Side-chain swaps in a minibinder against a NUDIX protein

The target is a NUDIX domain-containing protein from Flavobacteriaceae, possibly one domain of a longer chain. Its sequence is: MQTKKYIRKSKLLAIKDSDILVLEKNKNSKRYVLAGGFLKKGESPEQALVREVQEETGVNLIAGDVKYYSSSMIIGKKKEEIRYYYLLLNNNLEFSNMEPQNFKSVKWVKWTKAMKYLNKHDKNTVERFYNHKI

The site lies mainly on beta strands, where tyrosines and aliphatic side chains mingle with charged residues, and extends onto nearby helices and loops.

The starting binder has 71 residues: MKTLKELAKLFLKTPSEEAIEAAFEVIREMKKEGKTPLDLFTIPDGILILFKNENGEYEMVFINLSVLESQ

Predicted complex (target, then binder):
Amino acid sequence: MQTKKYIRKSKLLAIKDSDILVLEKNKNSKRYVLAGGFLKKGESPEQALVREVQEETGVNLIAGDVKYYSSSMIIGKKKEEIRYYYLLLNNNLEFSNMEPQNFKSVKWVKWTKAMKYLNKHDKNTVERFYNHKI
Amino acid sequence: MKTLKELAKLFLKTPSEEAIEAAFEVIREMKKEGKTPLDLFTIPDGILILFKNENGEYEMVFINLSVLESQ
Repeated sequence: MQTKKYIRKSKLLAIKDSDILVLEKNKNSKRYVLAGGFLKKGESPEQALVREVQEETGVNLIAGDVKYYSSSMIIGKKKEEIRYYYLLLNNNLEFSNMEPQNFKSVKWVKWTKAMKYLNKHDKNTVERFYNHKI
Repeated sequence: MKTLKELAKLFLKTPSEEAIEAAFEVIREMKKEGKTPLDLFTIPDGILILFKNENGEYEMVFINLSVLESQ
């Protein structure tokens, strides 16, 4: 039986000009995450994205509204992880905080300010999106 | 010239699990050369992996997956 597995997460990079959509964690220290989360058994990355965004924000994405952007690949001694990032560029959607036990807020934040509070991988992806346009 | 943002407007697909496994094999080899994987992107015939070498310079490696799709 094959025991090697990697962790799989899907994340939404929702862009409105220089603002990105972030969820502020319900913790004492300020921390942001992108909407999304772990894949369940049998889910595609797109299915996980749609489910998590609906659960967290109440928005029902249509799979055609998002485009695969890139993945971050993480190789450590004991863990391999892939994070699938999907873009939502053109939207008038209103995202709500549907999990107030987990999040203080769901909001649009200027990407440069948001990066201060994102985890390393989400931060790097946001930075590459905005800065790789030299 | 194309940026990563402009590449996102192109026809990009979620990589299959087979593509991801091939990517991890390549990444393990590049790690032996001291290179750090950053991003994976899909293109019509395969995947591109962005690396950073020990000098902080960016490198890209293409993995041709069209050979794996027998018709």

All structures and outcomes here are computed by a prediction model rather than measured, and real binding may differ. Each mutant carries one binder swap and is compared with the parent sequence, the best design so far.

Problem. Binder Pro15 sits in a loop against target Tyr68 and Tyr84. What does p.Pro15Ile do?

Solution. Predicted binding is greatly reduced, and the swap is dropped. The mutant cannot be placed reliably on the target. Proline's compact, rigid ring may shape the loop to fit the tyrosines.

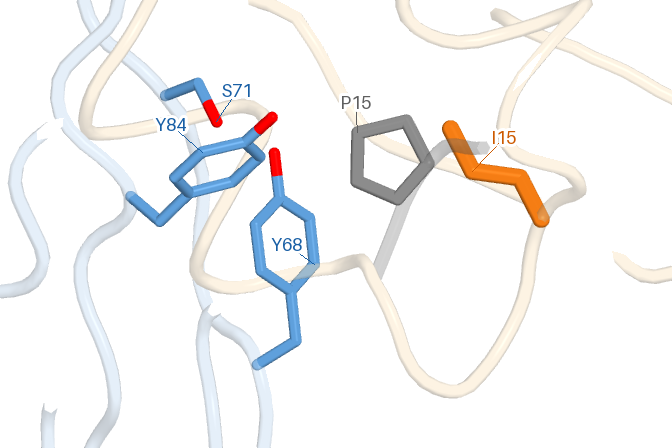
The p.Pro15Ile mutant laid onto the parent pose, with the old side chain gray, the new one orange, and target Tyr68, Ser71 and Tyr84 blue. In every panel, a dashed line is a polar contact in that particular model; only those that persist from model to model count as bonds in the text.

Problem. Ala23, in the binder's second helix, rests on target Met73. How does p.Ala23Leu fare?

Solution. It is expected to hurt, so alanine stays. Leucine still meets Met73, but the binder shifts, and its Phe24 and Arg28 lose target Ile75 and Glu80, respectively. The extra bulk probably displaces the helix.

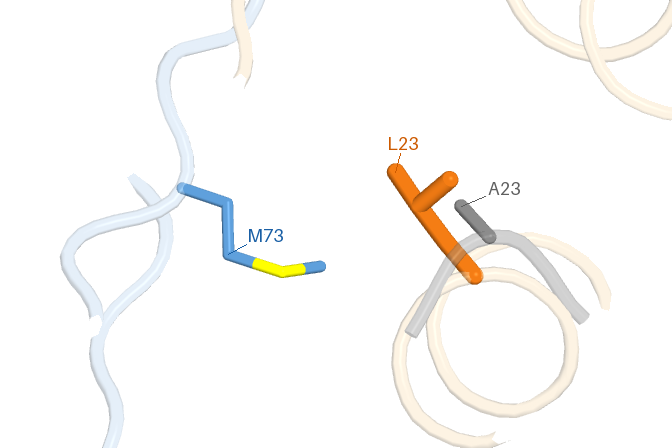
The p.Ala23Leu swap beside target Met73.

Problem. Glu17, in the same helix, forms a salt bridge with target Arg8. What follows from p.Glu17Leu?

Solution. Predicted binding is essentially unchanged, and the parent sequence stands. Leucine lies against Arg8, so nonpolar contact may offset the lost charge pair.

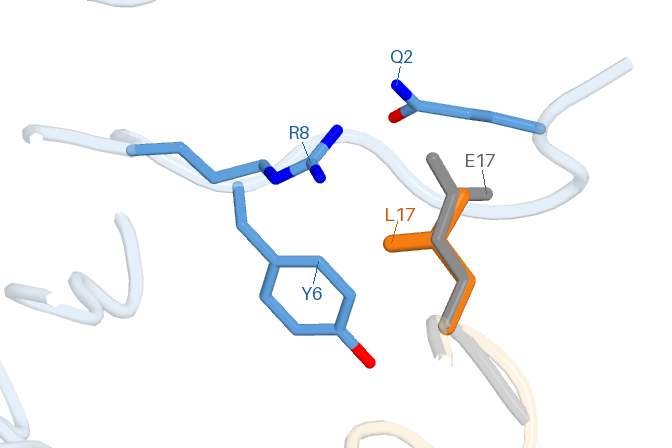
The p.Glu17Leu swap with target Gln2, Tyr6 and Arg8.

Problem. Binder Ile20, also in the second helix, contacts target Tyr6 and Ile82. What is expected of p.Ile20Gly?

Solution. The swap is predicted to impair binding severely and is discarded. No dependable complex emerges. Glycine removes the hydrophobic side chain and may also loosen the helix.

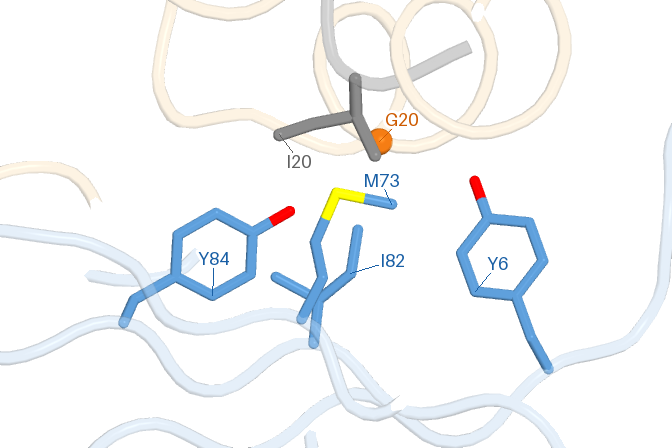
The p.Ile20Gly swap with target Tyr6, Met73, Ile82 and Tyr84.

Problem. Binder loop residue Thr14 touches target Pro45 and Tyr84 and hydrogen-bonds to Glu46 and Tyr86. How does p.Thr14Tyr compare?

Solution. It is inferior by the score, so threonine remains. Tyrosine keeps the packing and reaches target Tyr68, but both hydrogen bonds vanish, as does binder Glu17's salt bridge. The ring seems a poor substitute for a small, well-placed hydroxyl-bearing side chain.

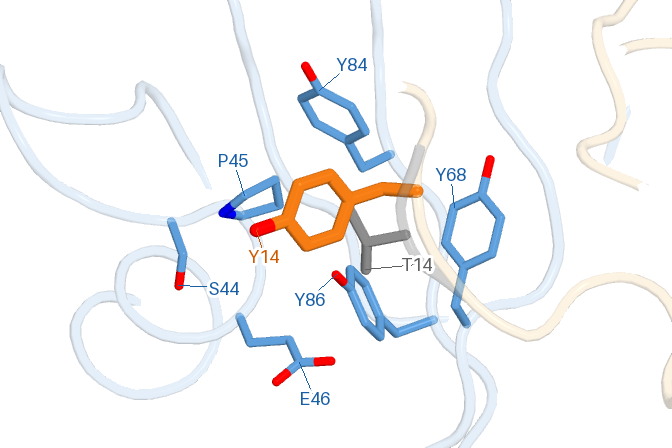
The p.Thr14Tyr swap with target Pro45, Glu46, Tyr68, Tyr84 and Tyr86.

Problem. Binder Glu17 still pairs with target Arg8. What happens when p.Glu17Asp shortens it?

Solution. Predicted binding is improved, and this mutant becomes the parent sequence. Aspartate keeps the salt bridge. A less flexible side chain might hold it more economically, though the contacts alone do not explain the gain.

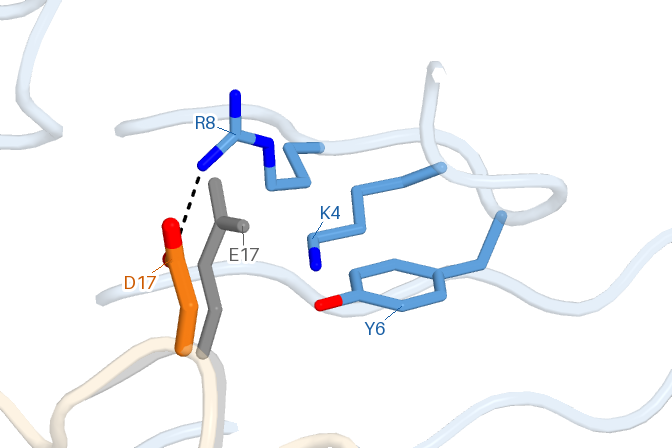
The p.Glu17Asp swap with target Lys4, Tyr6 and Arg8.

Problem. Binder Lys13, in the loop, only grazes target Tyr68. What does p.Lys13Met bring?

Solution. Predicted binding is reduced, so lysine is kept. Methionine makes similarly faint contact, while binder Phe41 loses target Ile134. Nothing local accounts for the decline.

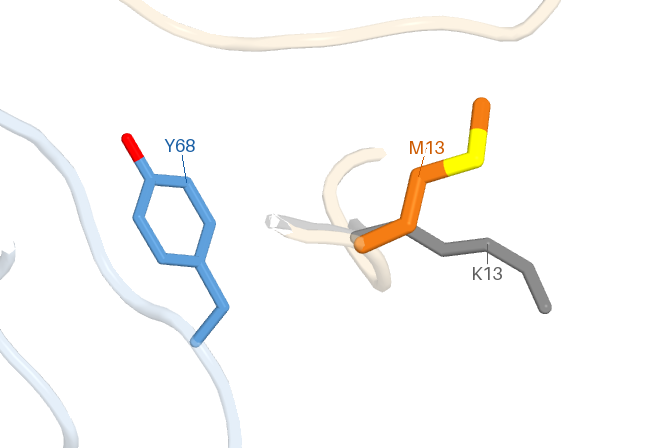
The p.Lys13Met swap near target Tyr68.

Problem. Binder Pro15 lies against target Tyr68 and Tyr84. How does an aromatic ring fare there, in p.Pro15Tyr?

Solution. This mutant is far inferior by the score and is set aside. As with isoleucine, its placement is uncertain, which suggests that the loop depends on proline's geometry more than on hydrophobic surface.

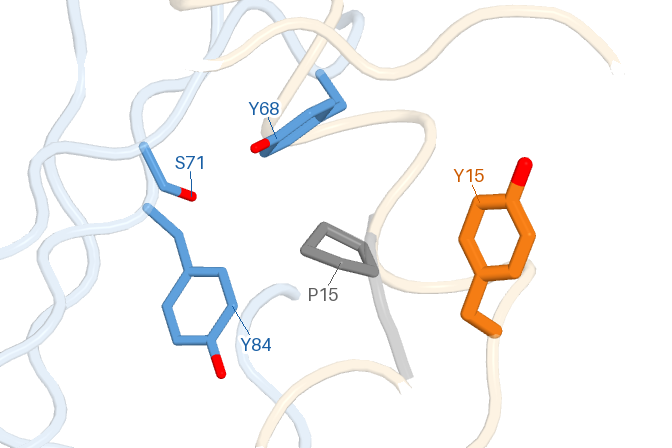
The p.Pro15Tyr mutant laid onto the parent pose, with target Tyr68, Ser71 and Tyr84.

Problem. Binder loop residue Leu12 brushes target Tyr68 and Tyr69. What is the effect of p.Leu12Phe?

Solution. Predicted binding is about the same, and leucine stays. Phenylalanine merely skims Tyr68, although binder Met60 gains contact with target Ile134. The position appears peripheral.

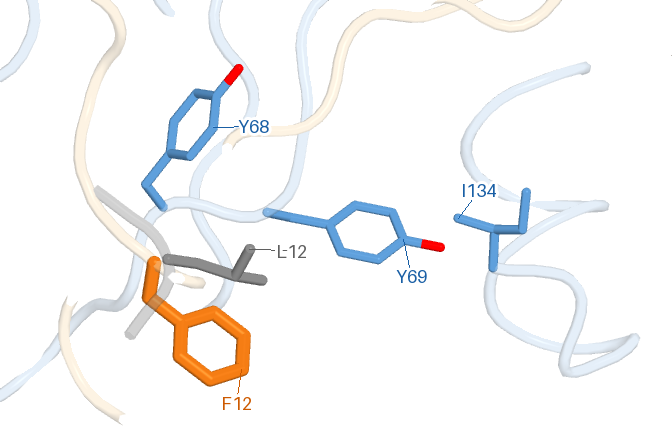
The p.Leu12Phe swap with target Tyr68, Tyr69 and Ile134.

Problem. Binder Thr14 bonds to target Glu46 and Tyr86 while touching Pro45 and Tyr84. What about p.Thr14Gly?

Solution. It is expected to hurt badly and is not kept. The model finds no trustworthy arrangement. Both replacements tried here give up threonine's hydrogen bonds, but glycine also gives up its packing, which may explain the larger loss.

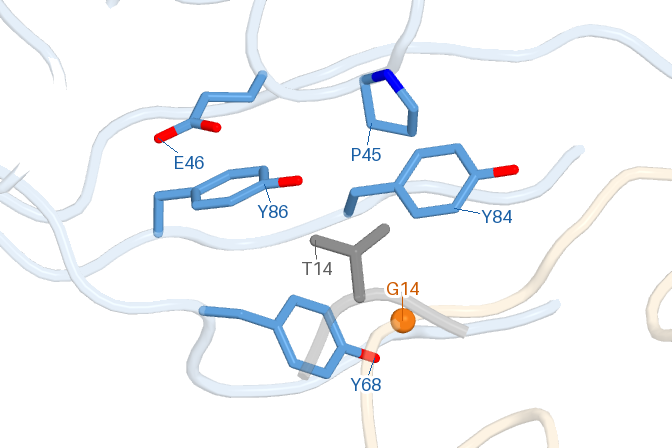
The p.Thr14Gly swap with target Pro45, Glu46, Tyr68, Tyr84 and Tyr86.

Problem. Binder Ile20 sits against target Tyr6 and Ile82. What comes of removing one carbon with p.Ile20Val?

Solution. Predicted binding is greatly improved, and valine joins the parent sequence. It retains both partners, and binder Phe24 now reaches target Glu81. A smaller branched side chain may let the helix settle better while preserving the packing that glycine cannot supply.

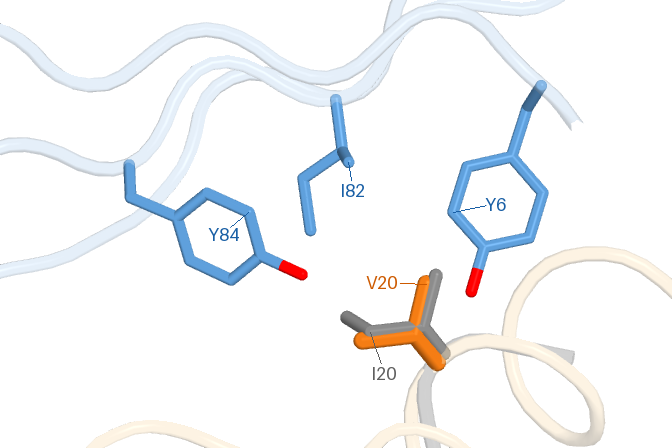
The p.Ile20Val swap with target Tyr6, Ile82 and Tyr84.

Problem. Phe41, in the binder's first strand, leans on target Ser70 and Arg128. How does p.Phe41Glu fare?

Solution. The swap is predicted to improve binding and is carried forward. Glutamate has no lasting target contact, but the binder repositions. Its Phe11 gains target Ser71 and Met73, and its Asp17 gains Lys4, while its Leu38 loses a backbone hydrogen bond to Met73. Removing the ring may allow a better overall fit.

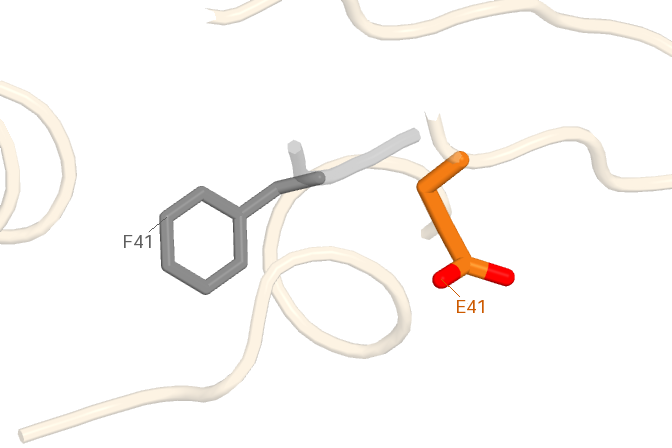
The p.Phe41Glu swap, with the earlier binder laid onto the mutant's pose.

Problem. Binder Leu38, in the first strand, now has no consistent target partner. What does p.Leu38Phe do?

Solution. Predicted binding is effectively unchanged, so the parent sequence is retained. Phenylalanine finds no partner either, which probably explains the indifference. Binder Asp17 loses its packing against target Lys4 at little apparent cost.

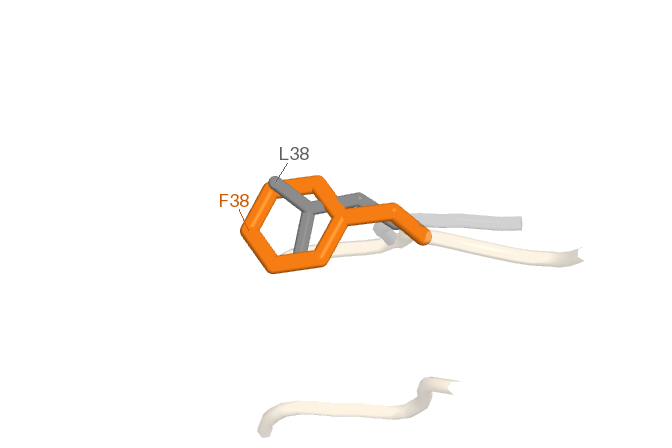
The p.Leu38Phe swap, with no target residue near enough to draw.

Problem. Phe51, in the binder's second strand, lightly touches target Arg128. What follows from p.Phe51Leu?

Solution. The two designs are about level by the score, and phenylalanine stays. Leucine makes no persistent contact. Elsewhere, binder Asn55 gains a hydrogen bond to target Lys120, and binder Asp17 stops packing against Lys4. The ring probably contributes little to the interface.

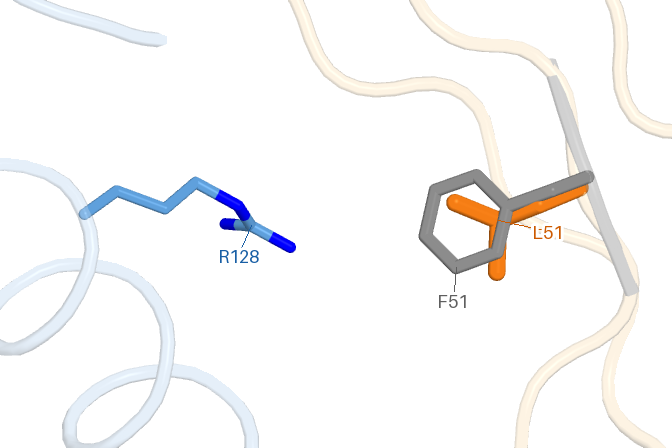
The p.Phe51Leu swap near target Arg128.

Problem. Ile63, in the binder's third strand, lies on target Tyr69. How does p.Ile63Arg compare?

Solution. It is expected neither to help nor to hurt, and is not adopted. Arginine hydrogen-bonds to target Tyr69 and the Lys133 backbone and rests against Arg128. Restraining a long side chain beside another positive charge may cancel those gains.

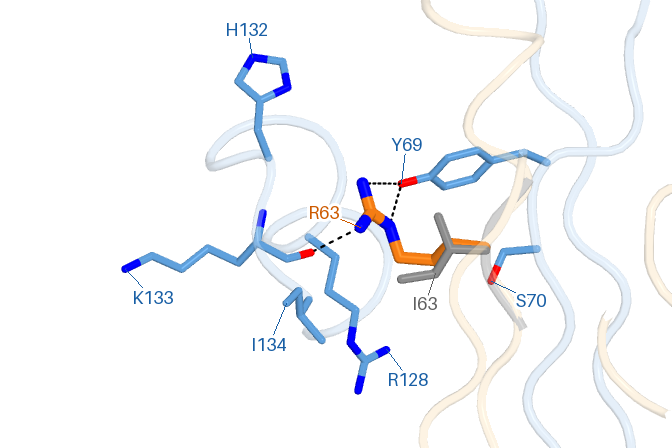
The p.Ile63Arg swap with target Tyr69, Arg128 and Lys133 among its neighbors.

Problem. Binder Glu41, in the first strand, makes no sustained target contact. What is expected of p.Glu41Tyr?

Solution. Predicted binding is sharply reduced, so glutamate remains. Tyrosine meets target Ser70 and Ile134, and the binder moves. Its Leu38 regains the backbone bond to target Met73, while its Phe11 loses Ser71 and Met73. This partly reverses the earlier shift, suggesting that an aromatic ring here encourages a less favorable arrangement.

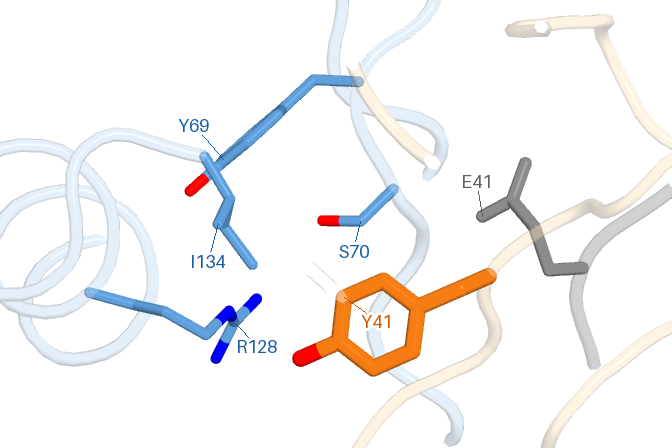
The p.Glu41Tyr swap, with the parent laid onto the mutant's pose, beside target Tyr69, Ser70, Arg128 and Ile134.

Problem. Phe24, in the binder's second helix, nestles among target Tyr6, Met73, Ile75, Glu80, Glu81 and Ile82. What happens when p.Phe24Tyr adds a hydroxyl?

Solution. The swap is predicted to impair binding strongly and is rejected. The binder shifts, and the ring keeps target Tyr6, Met73 and Glu80 but loses the rest. New salt bridges elsewhere do not compensate. The hydroxyl is probably hard to accommodate in this snug, partly nonpolar patch.

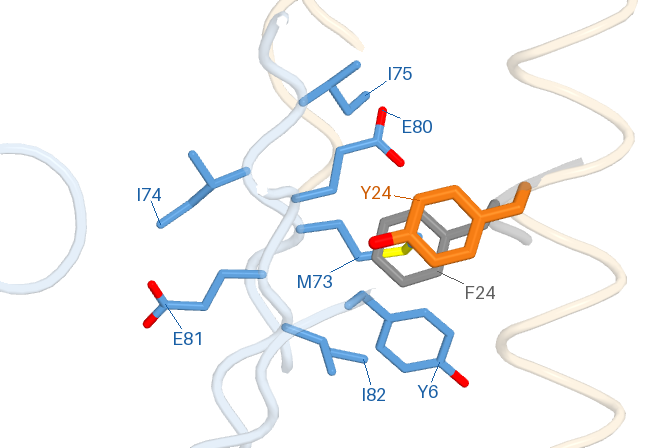
The p.Phe24Tyr swap with target Tyr6, Met73, Ile75, Glu80, Glu81 and Ile82.

The best design combines p.Glu17Asp, p.Ile20Val and p.Phe41Glu. Its predicted binding is greatly improved over the start, and its interface is modelled with confidence. Its sequence is: MKTLKELAKLFLKTPSDEAVEAAFEVIREMKKEGKTPLDLETIPDGILILFKNENGEYEMVFINLSVLESQ

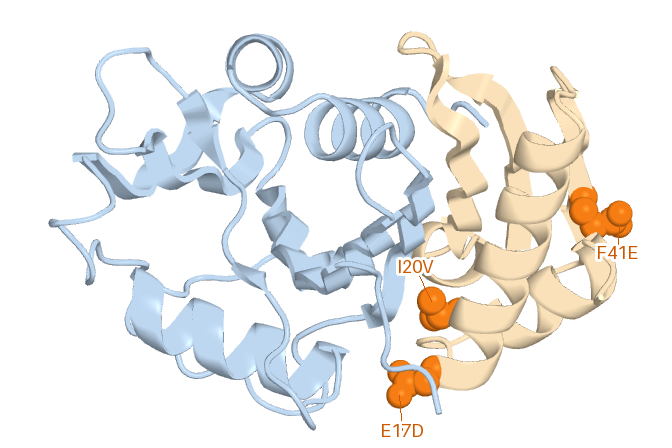
The final complex, with the target pale blue, the binder pale orange, and side chains that differ from the start as orange spheres.

The predictions favor a binder loop with threonine at position 14, bonding to target Glu46 and Tyr86, and proline at 15, against target Tyr68 and Tyr84. Along the second helix, they favor a short acid at 17 near target Lys4 and Arg8, valine at 20 against Tyr6 and Ile82, alanine at 23 against Met73, and phenylalanine at 24 in the patch around Met73 and Ile75. In the final model, the binder's third strand also pairs with the target backbone at Tyr69, Ser71, Met73 and Ile75, though only position 63 of that strand is tested.

The changes to avoid, by these predictions, are glycine at binder position 14 or 20, tyrosine at 14 or 24, bulky replacements at 15 or 23, and methionine at 13. At 41, a glutamate that stays clear of the target is preferred to either aromatic ring that touches it, so a side chain is best judged by its effect on the whole modelled interface.